User: The target is a DUF6415 family natural product biosynthesis protein from Streptomyces.

Target sequence: MTTAPGTVPRWVPKHDAAALADILAKAKAWQPLVIAGIFEDLDLALESPQPPPVEDLTALIGRLREHFRRLRDIAVSDPKFPPSDELEAVIKQGTPLYEAETPAGYRSALGLARRLAYAVHDLLDELITTLQDTE

Starting nanobody, numbered sequentially along the chain: QVQLQESGGGVVGPGGSLRLACAFSGRTLILLGIAWFRQTPGEERDFVAAIRLAVGRTSYGDFVEGRFTITRDNAKNTVNLQMNFLKPEDTADYYCAAKNYRSIGGEYDYWGQGTQVTVSS

Co-folded model of the target and the binder:
């Protein structure tokens, strides 16, 4: 066999960013610009080689909290479709971060921003999985 | 930017055990989850198990039936898959994959090269 044993068949994602926005918009909760804003804030917290300046970090934390709140509200907004056990677990794990006071020190505040970013992504990921299963 | 390396594959008899490891390195701050997939020739890839790195939440494919356990060693940037009570149908190439913060749903951005598990009589 000429192919290396570790060669992985191509994985084709089910959804790009536009498809994710369409799923959330059909739930009547979100617009594509709001979804792009989530990923921009995840970039700022996690990938940017220059973390935000200290004066912008409080604003980033505020936006990440708002992203978490809005996703949580989508998850619990329809009493006909209560959140799954998995979605409830994700909400429960992120709630202490959402409720935490912003620390005064830069490194501690950056740590909170990053943990909020993880929680926001975790919630978005699980919410999309739930919505796909109901289609 | 992110590298994944599987290890621990091999040949065992039915009912045996193996422990797979996925070592990840590089820009690991962007990683939110690690999963294991498996594939037999001519078939689609099956989801085996996943772990969310920050909180440790795990999930498993239905066929696992409590036989496998996924764990993270925080000190070593390693995710392990303990496989017990192996059956011939568990024979496959096993791949670890990593989800970065831009991947949603069943999407994974980084893949290892795979490790072969063979369960034979």
């Amino acid at each position: 066999m000429t192919t290396a044993p570790g060669t992985v068949p191509r994985w084709v994602p089910k959804h790009d960013a536009a498809a994710l926005a369409d799923i959330l918009a059909k739930a009547k909760a979100w617009q594509p610009l709001v979804i792009a804003g989530i990923f921009e804030d995840l970039d700022l917290a996690l990938e940017s080689p220059q973390p935000p300046p200290v004066e912008d970090l409080t604003a980033l934390i505020g936006r990440l909290r708002e992203h978490f709140r809005r996703l949580r509200d989508i998850a619990v907004s329809d009493p006909k479709f209560p959140p799954s056990d998995e979605l409830e677990a994700v909400i429960k794990q992120g709630t202490p971060l959402y409720e935490a006071e912003t620390p005064a020190g830069y490194r501690s505040a950056l740590g909170l921003a990053r943990r909020l970013a993880y929680a926001v992504h975790d919630l978005l990921d699980e919410l999309i999985t739930t919505l796909q299963d109901t289609e | 930017q992110v590298q994944l390396q599987e290890s621990g594959g091999g040949v065992v008899g039915p009912g045996g055990s193996l422990r797979l490891a996925c070592a990840f390195s590089g820009r690991t701050l962007i990683l939110l989850g690690i999963a294991w997939f498996r594939q037999t020739p001519g078939e689609e890839r099956d989801f085996v198990a996943a772990i969310r790195l920050a909180v440790g939440r795990t999930s498993y494919g239905d066929f696992v039936e409590g036989r496998f356990t996924i764990t993270r060693d925080n000190a070593k940037n390693t995710v392990n898959l303990q496989m017990n009570f192996l059956k011939p149908e568990d024979t496959a190439d096993y791949y670890c994959a990593a989800k970065n913060y831009r991947s949603i749903g069943g999407e994974y951005d980084y893949w290892g090269q795979g490790t072969q598990v063979t369960v034979s009589s």

Expert: All structures and binding effects here are computed predictions, not measurements.

User: Any binding penalty from L29P with G105E?

Expert: Yes, a large predicted penalty, so the starting design remains the current lead. In CDR1, Leu29 rests against the target's Leu46 and Arg114 and makes a backbone hydrogen bond to Tyr118. In CDR3, the Gly105 backbone bonds to target Asp125. The mutant has no reliable pose, but proline may distort CDR1, and glutamate may repel Asp125.

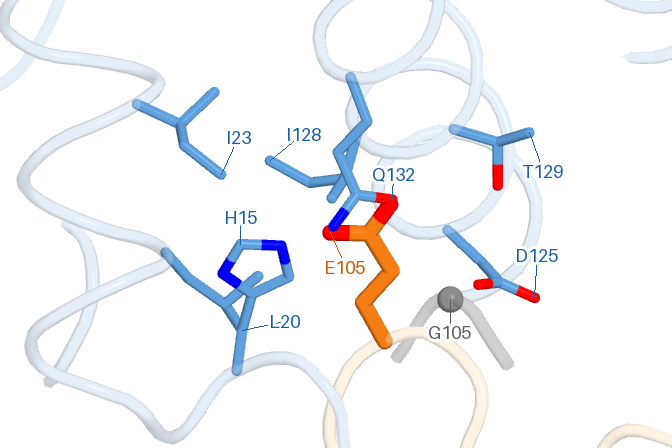
G105E overlaid on the earlier pose near target Asp125 and Ile128, with the old residue gray, the new orange and the target's blue. In every panel, a dashed line is a polar contact in that particular model; the description keeps to bonds found in a majority of the models.

User: Before I order Y101T with S103Q, does it hurt binding?

Expert: Yes, predicted binding suffers badly. Tyr101 in CDR3 lies across the target's Leu42, Asp43, Leu46 and Glu47, hydrogen bonding to both acids, while its backbone and that of Ser103 bond to target His121. Threonine is probably too short to span that patch, though the mutant cannot be placed confidently and glutamine may share the blame.

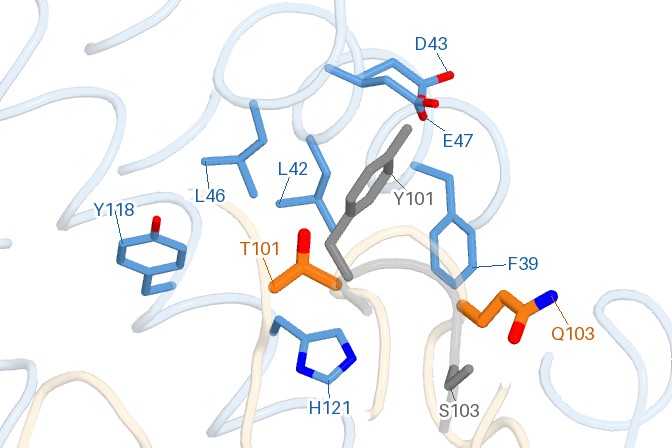
Y101T and S103Q overlaid on the earlier pose, near target Asp43, Leu46 and His121.

User: Does the R57N, Y101F mutant lose affinity?

Expert: Yes, predicted affinity falls, and the pose is uncertain. Arg57 in CDR2 touches target Val90 and forms a salt bridge with Asp122, which neutral asparagine cannot do. Phe101 keeps the ring but lacks the hydroxyl for bonding to target Asp43 and Glu47. Either loss could matter.

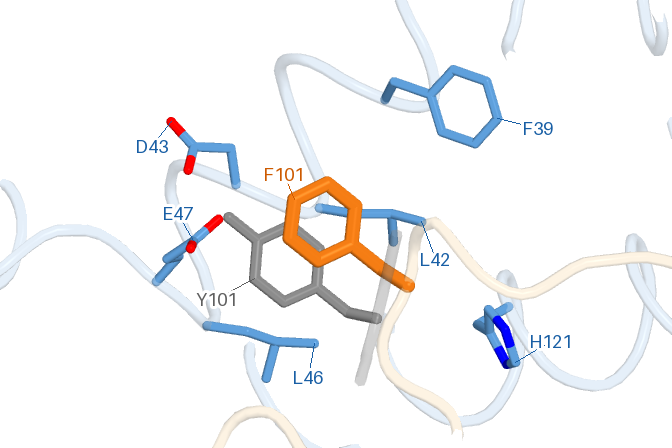
Y101F beside target Leu42, Asp43, Leu46 and Glu47.

User: I30S with I104G: keep or toss, binding-wise?

Expert: Toss; modelled binding worsens sharply. Ile30 in CDR1 leans on target Glu47, and Ile104 in CDR3 nestles among the target's Leu20, Phe39, His121, Leu124, Asp125 and Ile128. No dependable pose emerges, but glycine would presumably leave that largely hydrophobic pocket empty.

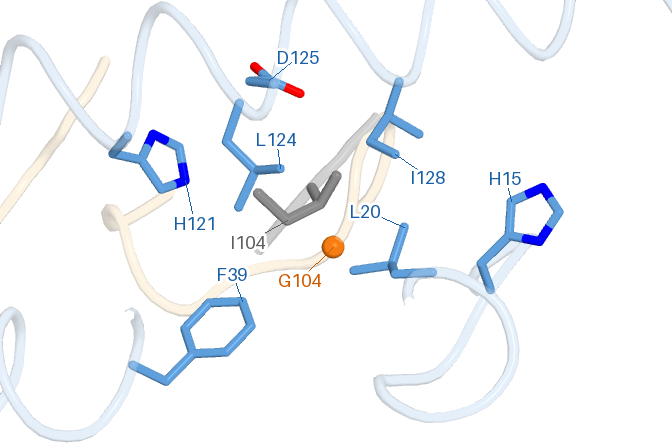
I104G overlaid on the earlier pose, among target Leu20, Phe39, Leu124 and Ile128.

User: What do L32S and I104F do to the strength of the complex?

Expert: They are predicted to strengthen it, and this mutant becomes the current lead. Leu32 in CDR1 contacts target Tyr118 and His121; serine gives up Tyr118 but adds a hydrogen bond to His121. Phe104 keeps isoleucine's pocket contacts except Ile128. In CDR2, Arg52 trades its hydrogen bond to target His121 for a salt bridge with Glu126, and Arg57 loses its Asp122 bridge while reaching Ala89. The binder's Ile30 also eases off Glu47. Neither mutation can be credited alone.

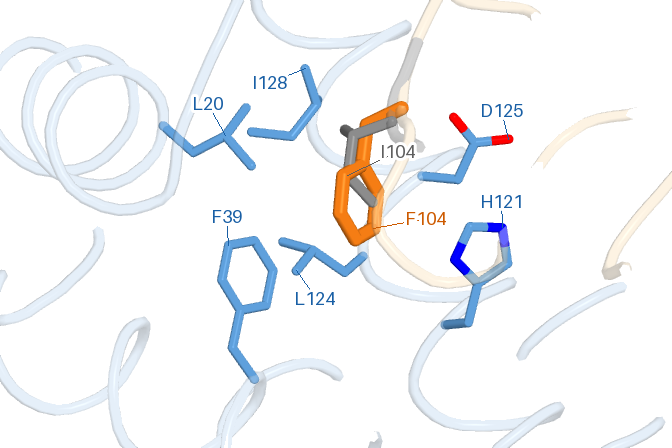
I104F among target Leu20, Phe39, His121 and Leu124.

User: Rate I30N with R102K for binding.

Expert: Very harmful, the prediction suggests. Ile30 now only grazes target Leu46 and Glu47, whereas Arg102 in CDR3 lies against Phe39 and pairs with Asp43. Lysine keeps the charge but may miss the geometry of arginine's broad, flat tip. Without a trustworthy pose, the cause stays open.

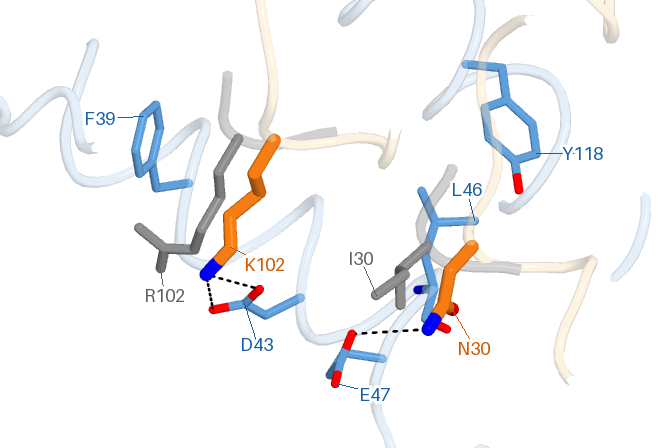
R102K and I30N with target Phe39, Asp43, Leu46 and Glu47.

User: Any binding penalty from R102F with F104Y?

Expert: Yes, a heavy computed penalty, with no convincing pose. Phe102 cannot form the salt bridge to target Asp43, and Tyr104 would bring a hydroxyl into the greasy pocket lined by Leu20, Phe39 and Leu124. Both are plausible costs.

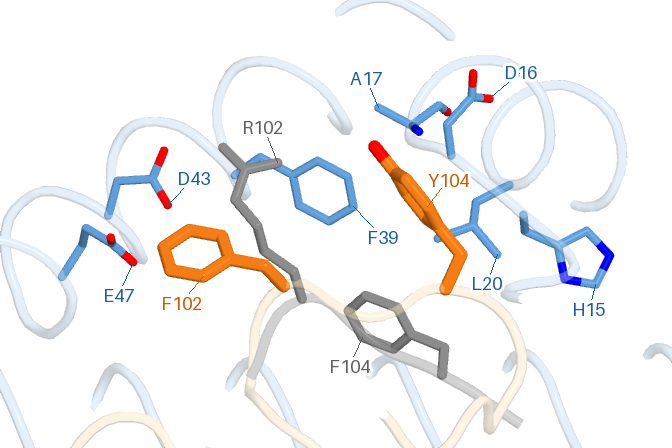
F104Y and R102F overlaid on the earlier pose, near target Leu20, Phe39 and Asp43.

User: Before L31F with K99Y goes on the order sheet, does it hurt binding?

Expert: Yes, binding is expected to suffer greatly. Leu31 in CDR1 merely brushes target Tyr118, but Lys99 in CDR3 forms a salt bridge with Asp125. The mutant's placement is unreliable; the lost charge or the bulk of two new rings could be responsible.

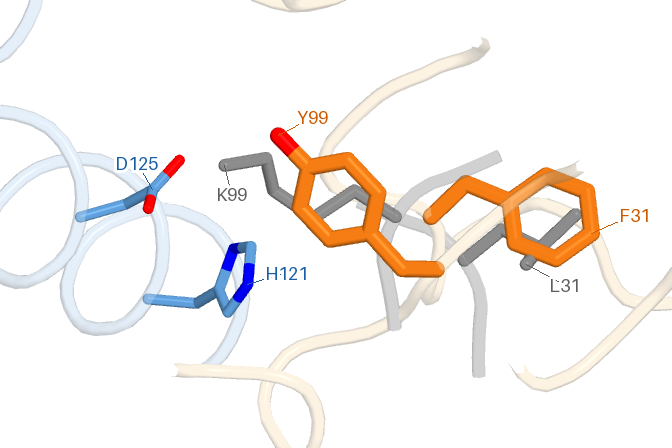
K99Y and L31F with target His121 and Asp125.

User: Does the A54G, E107V mutant lose affinity?

Expert: Yes, modelled affinity drops. Ala54 in CDR2 sets its methyl against target Tyr118, which glycine hardly reaches. Glu107 in CDR3 contacts the target's Trp11, Pro13 and Lys14 and hydrogen bonds to the Lys14 backbone, while valine finds no lasting partner. The binder's Leu29 also loses target Leu46, so the cost may be spread over several sites.

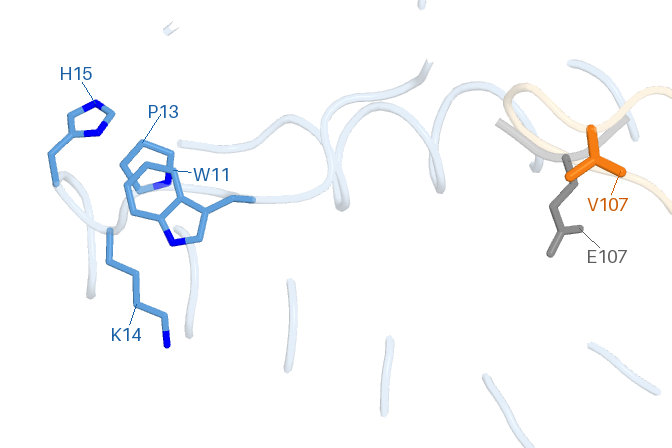
E107V near target Trp11, Pro13 and Lys14.

User: I30G with R57L: keep or toss?

Expert: Keep; predicted binding improves, making this the current lead. The pose shifts, and Gly30 makes a backbone hydrogen bond to target Tyr118 as Leu29 loses its own. Where Arg57 meets only target Ala89, leucine covers Ala89, Val90 and Gln93. Glycine's flexibility may let CDR1 settle, and leucine plausibly suits that partly nonpolar helix face.

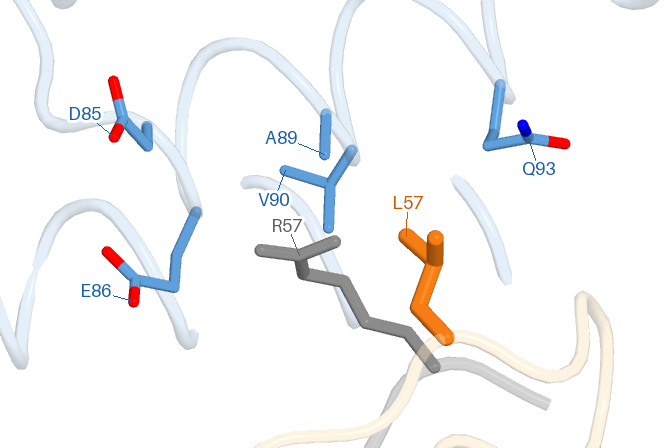
R57L beside target Ala89, Val90 and Gln93.

User: What do G105A and D109S do to the strength of the complex?

Expert: Nothing notable is predicted, so the current lead stands. Ala105 preserves the backbone bond to target Asp125, suggesting there is room for a methyl. Asp109, also in CDR3, only skims target Lys14, so serine has little to lose. As the pose shifts, Leu57 exchanges target Ala89 for Glu86, and Tyr101 gains packing against His121.

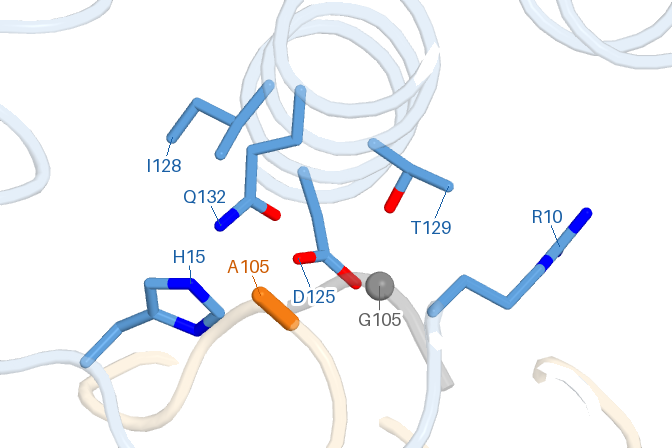
G105A near target Asp125, Ile128 and Thr129.

User: Rate T28V with S103G for binding.

Expert: Harmful, going by the prediction. Position 28 in CDR1 has only glancing contact with target Tyr118 either way. Position 103 stays loosely near target His121 and Asp125 and loses a faint touch on Lys14, while Tyr101 gains packing against His121. These contacts do not explain the decline, though glycine might loosen CDR3.

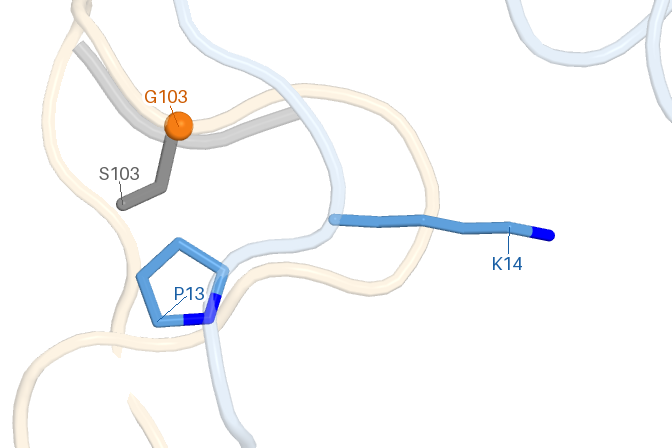
S103G with target Pro13 and Lys14.

User: Any binding penalty from N100K with E107Y?

Expert: None predicted, and no bonus either, so neither is carried forward. The pose shifts, but position 100 in CDR3 still just grazes target His121. Glu107 is by now marginal, brushing target Arg10 and Lys14, which may be why tyrosine's lack of stable contact costs nothing.

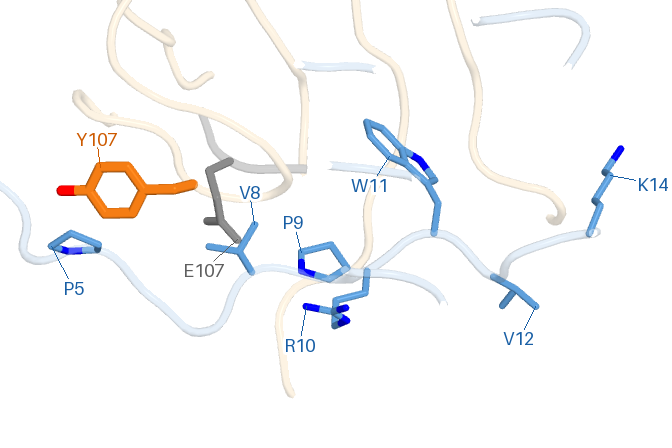
E107Y near target Arg10, Trp11 and Lys14.

User: Before I order G30W with L57S, does it hurt binding?

Expert: Yes, computed binding suffers severely, leaving no credible pose. Tryptophan may crowd the spot where the Gly30 backbone bonds to target Tyr118, and small, polar serine probably cannot replace leucine against Ala89, Val90 and Gln93.

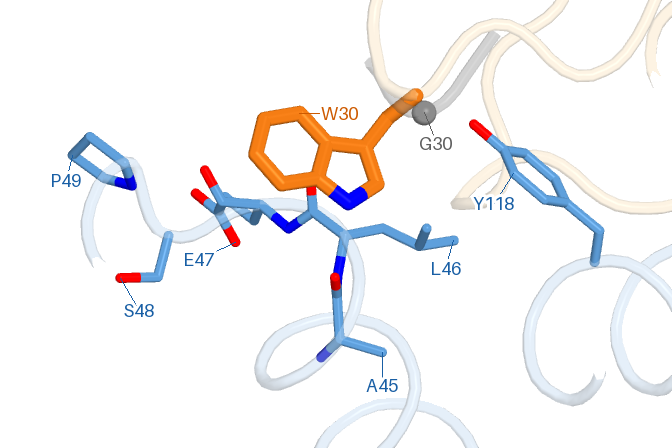
G30W overlaid on the earlier pose, near target Leu46, Glu47 and Tyr118.

User: Does the S32M, F104V mutant lose affinity?

Expert: No, it gains predicted affinity and becomes the current lead. Met32 gives up serine's hydrogen bond to target His121 but lies against both His121 and Tyr118. Val104 retains target Leu124, Asp125 and Ile128 while releasing Phe39 and His121. In the shifted pose, the binder's Leu31 and Ser103 gain backbone bonds to Tyr118 and His121 respectively, and Lys99 presses against Asp125. Together, the mutations may seat both loops better along this helix.

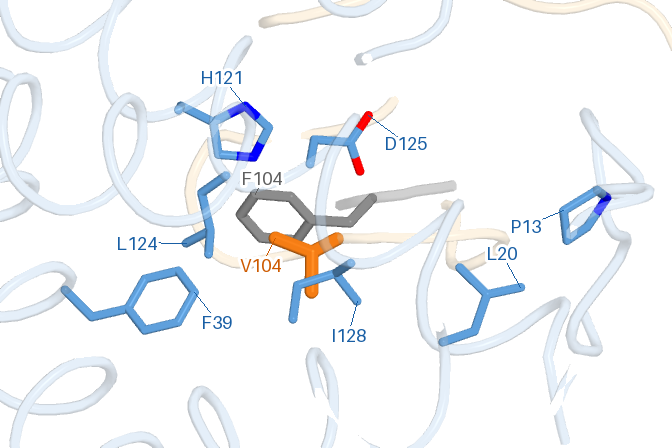
F104V among target Phe39, Leu124, Asp125 and Ile128.

User: Which design is best overall?

Expert: The current lead, carrying I30G, L32M, R57L and I104V, is predicted to bind far better than the start, with a confidently modelled interface.

Its sequence: QVQLQESGGGVVGPGGSLRLACAFSGRTLGLMGIAWFRQTPGEERDFVAAIRLAVGLTSYGDFVEGRFTITRDNAKNTVNLQMNFLKPEDTADYYCAAKNYRSVGGEYDYWGQGTQVTVSS

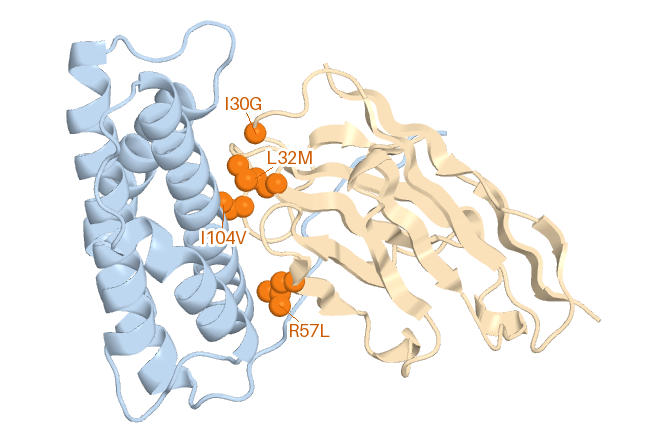
The whole final complex, with the target pale blue, the binder pale orange and side chains that differ from the start as orange spheres.

User: What does this target want from a binder?

Expert: The predictions favor positive side chains facing its acids: Arg52 at target Asp122, Asp125 and Glu126, Lys99 at Asp125, and Arg102 at Asp43. They also favor Tyr101, whose ring covers target Leu42 and Leu46 while its hydroxyl bonds to Asp43.

Nonpolar side chains supply further packing: Leu29 against target Leu46, Met32 and Ala54 against Tyr118, Leu57 now against Glu86, and Val104 against Leu124 and Ile128. Binder positions 30, 31, 103 and 105 bond through their backbones to target Tyr118, His121 and Asp125, and small residues appear to suit 30 and 105.

Because the mutations come in pairs, each preference is an inference. With that caution, the predictions argue against proline at 29, tryptophan at 30, glutamate at 105, glycine or tyrosine at 104, and replacing Lys99, Tyr101, Arg102 or Ser103.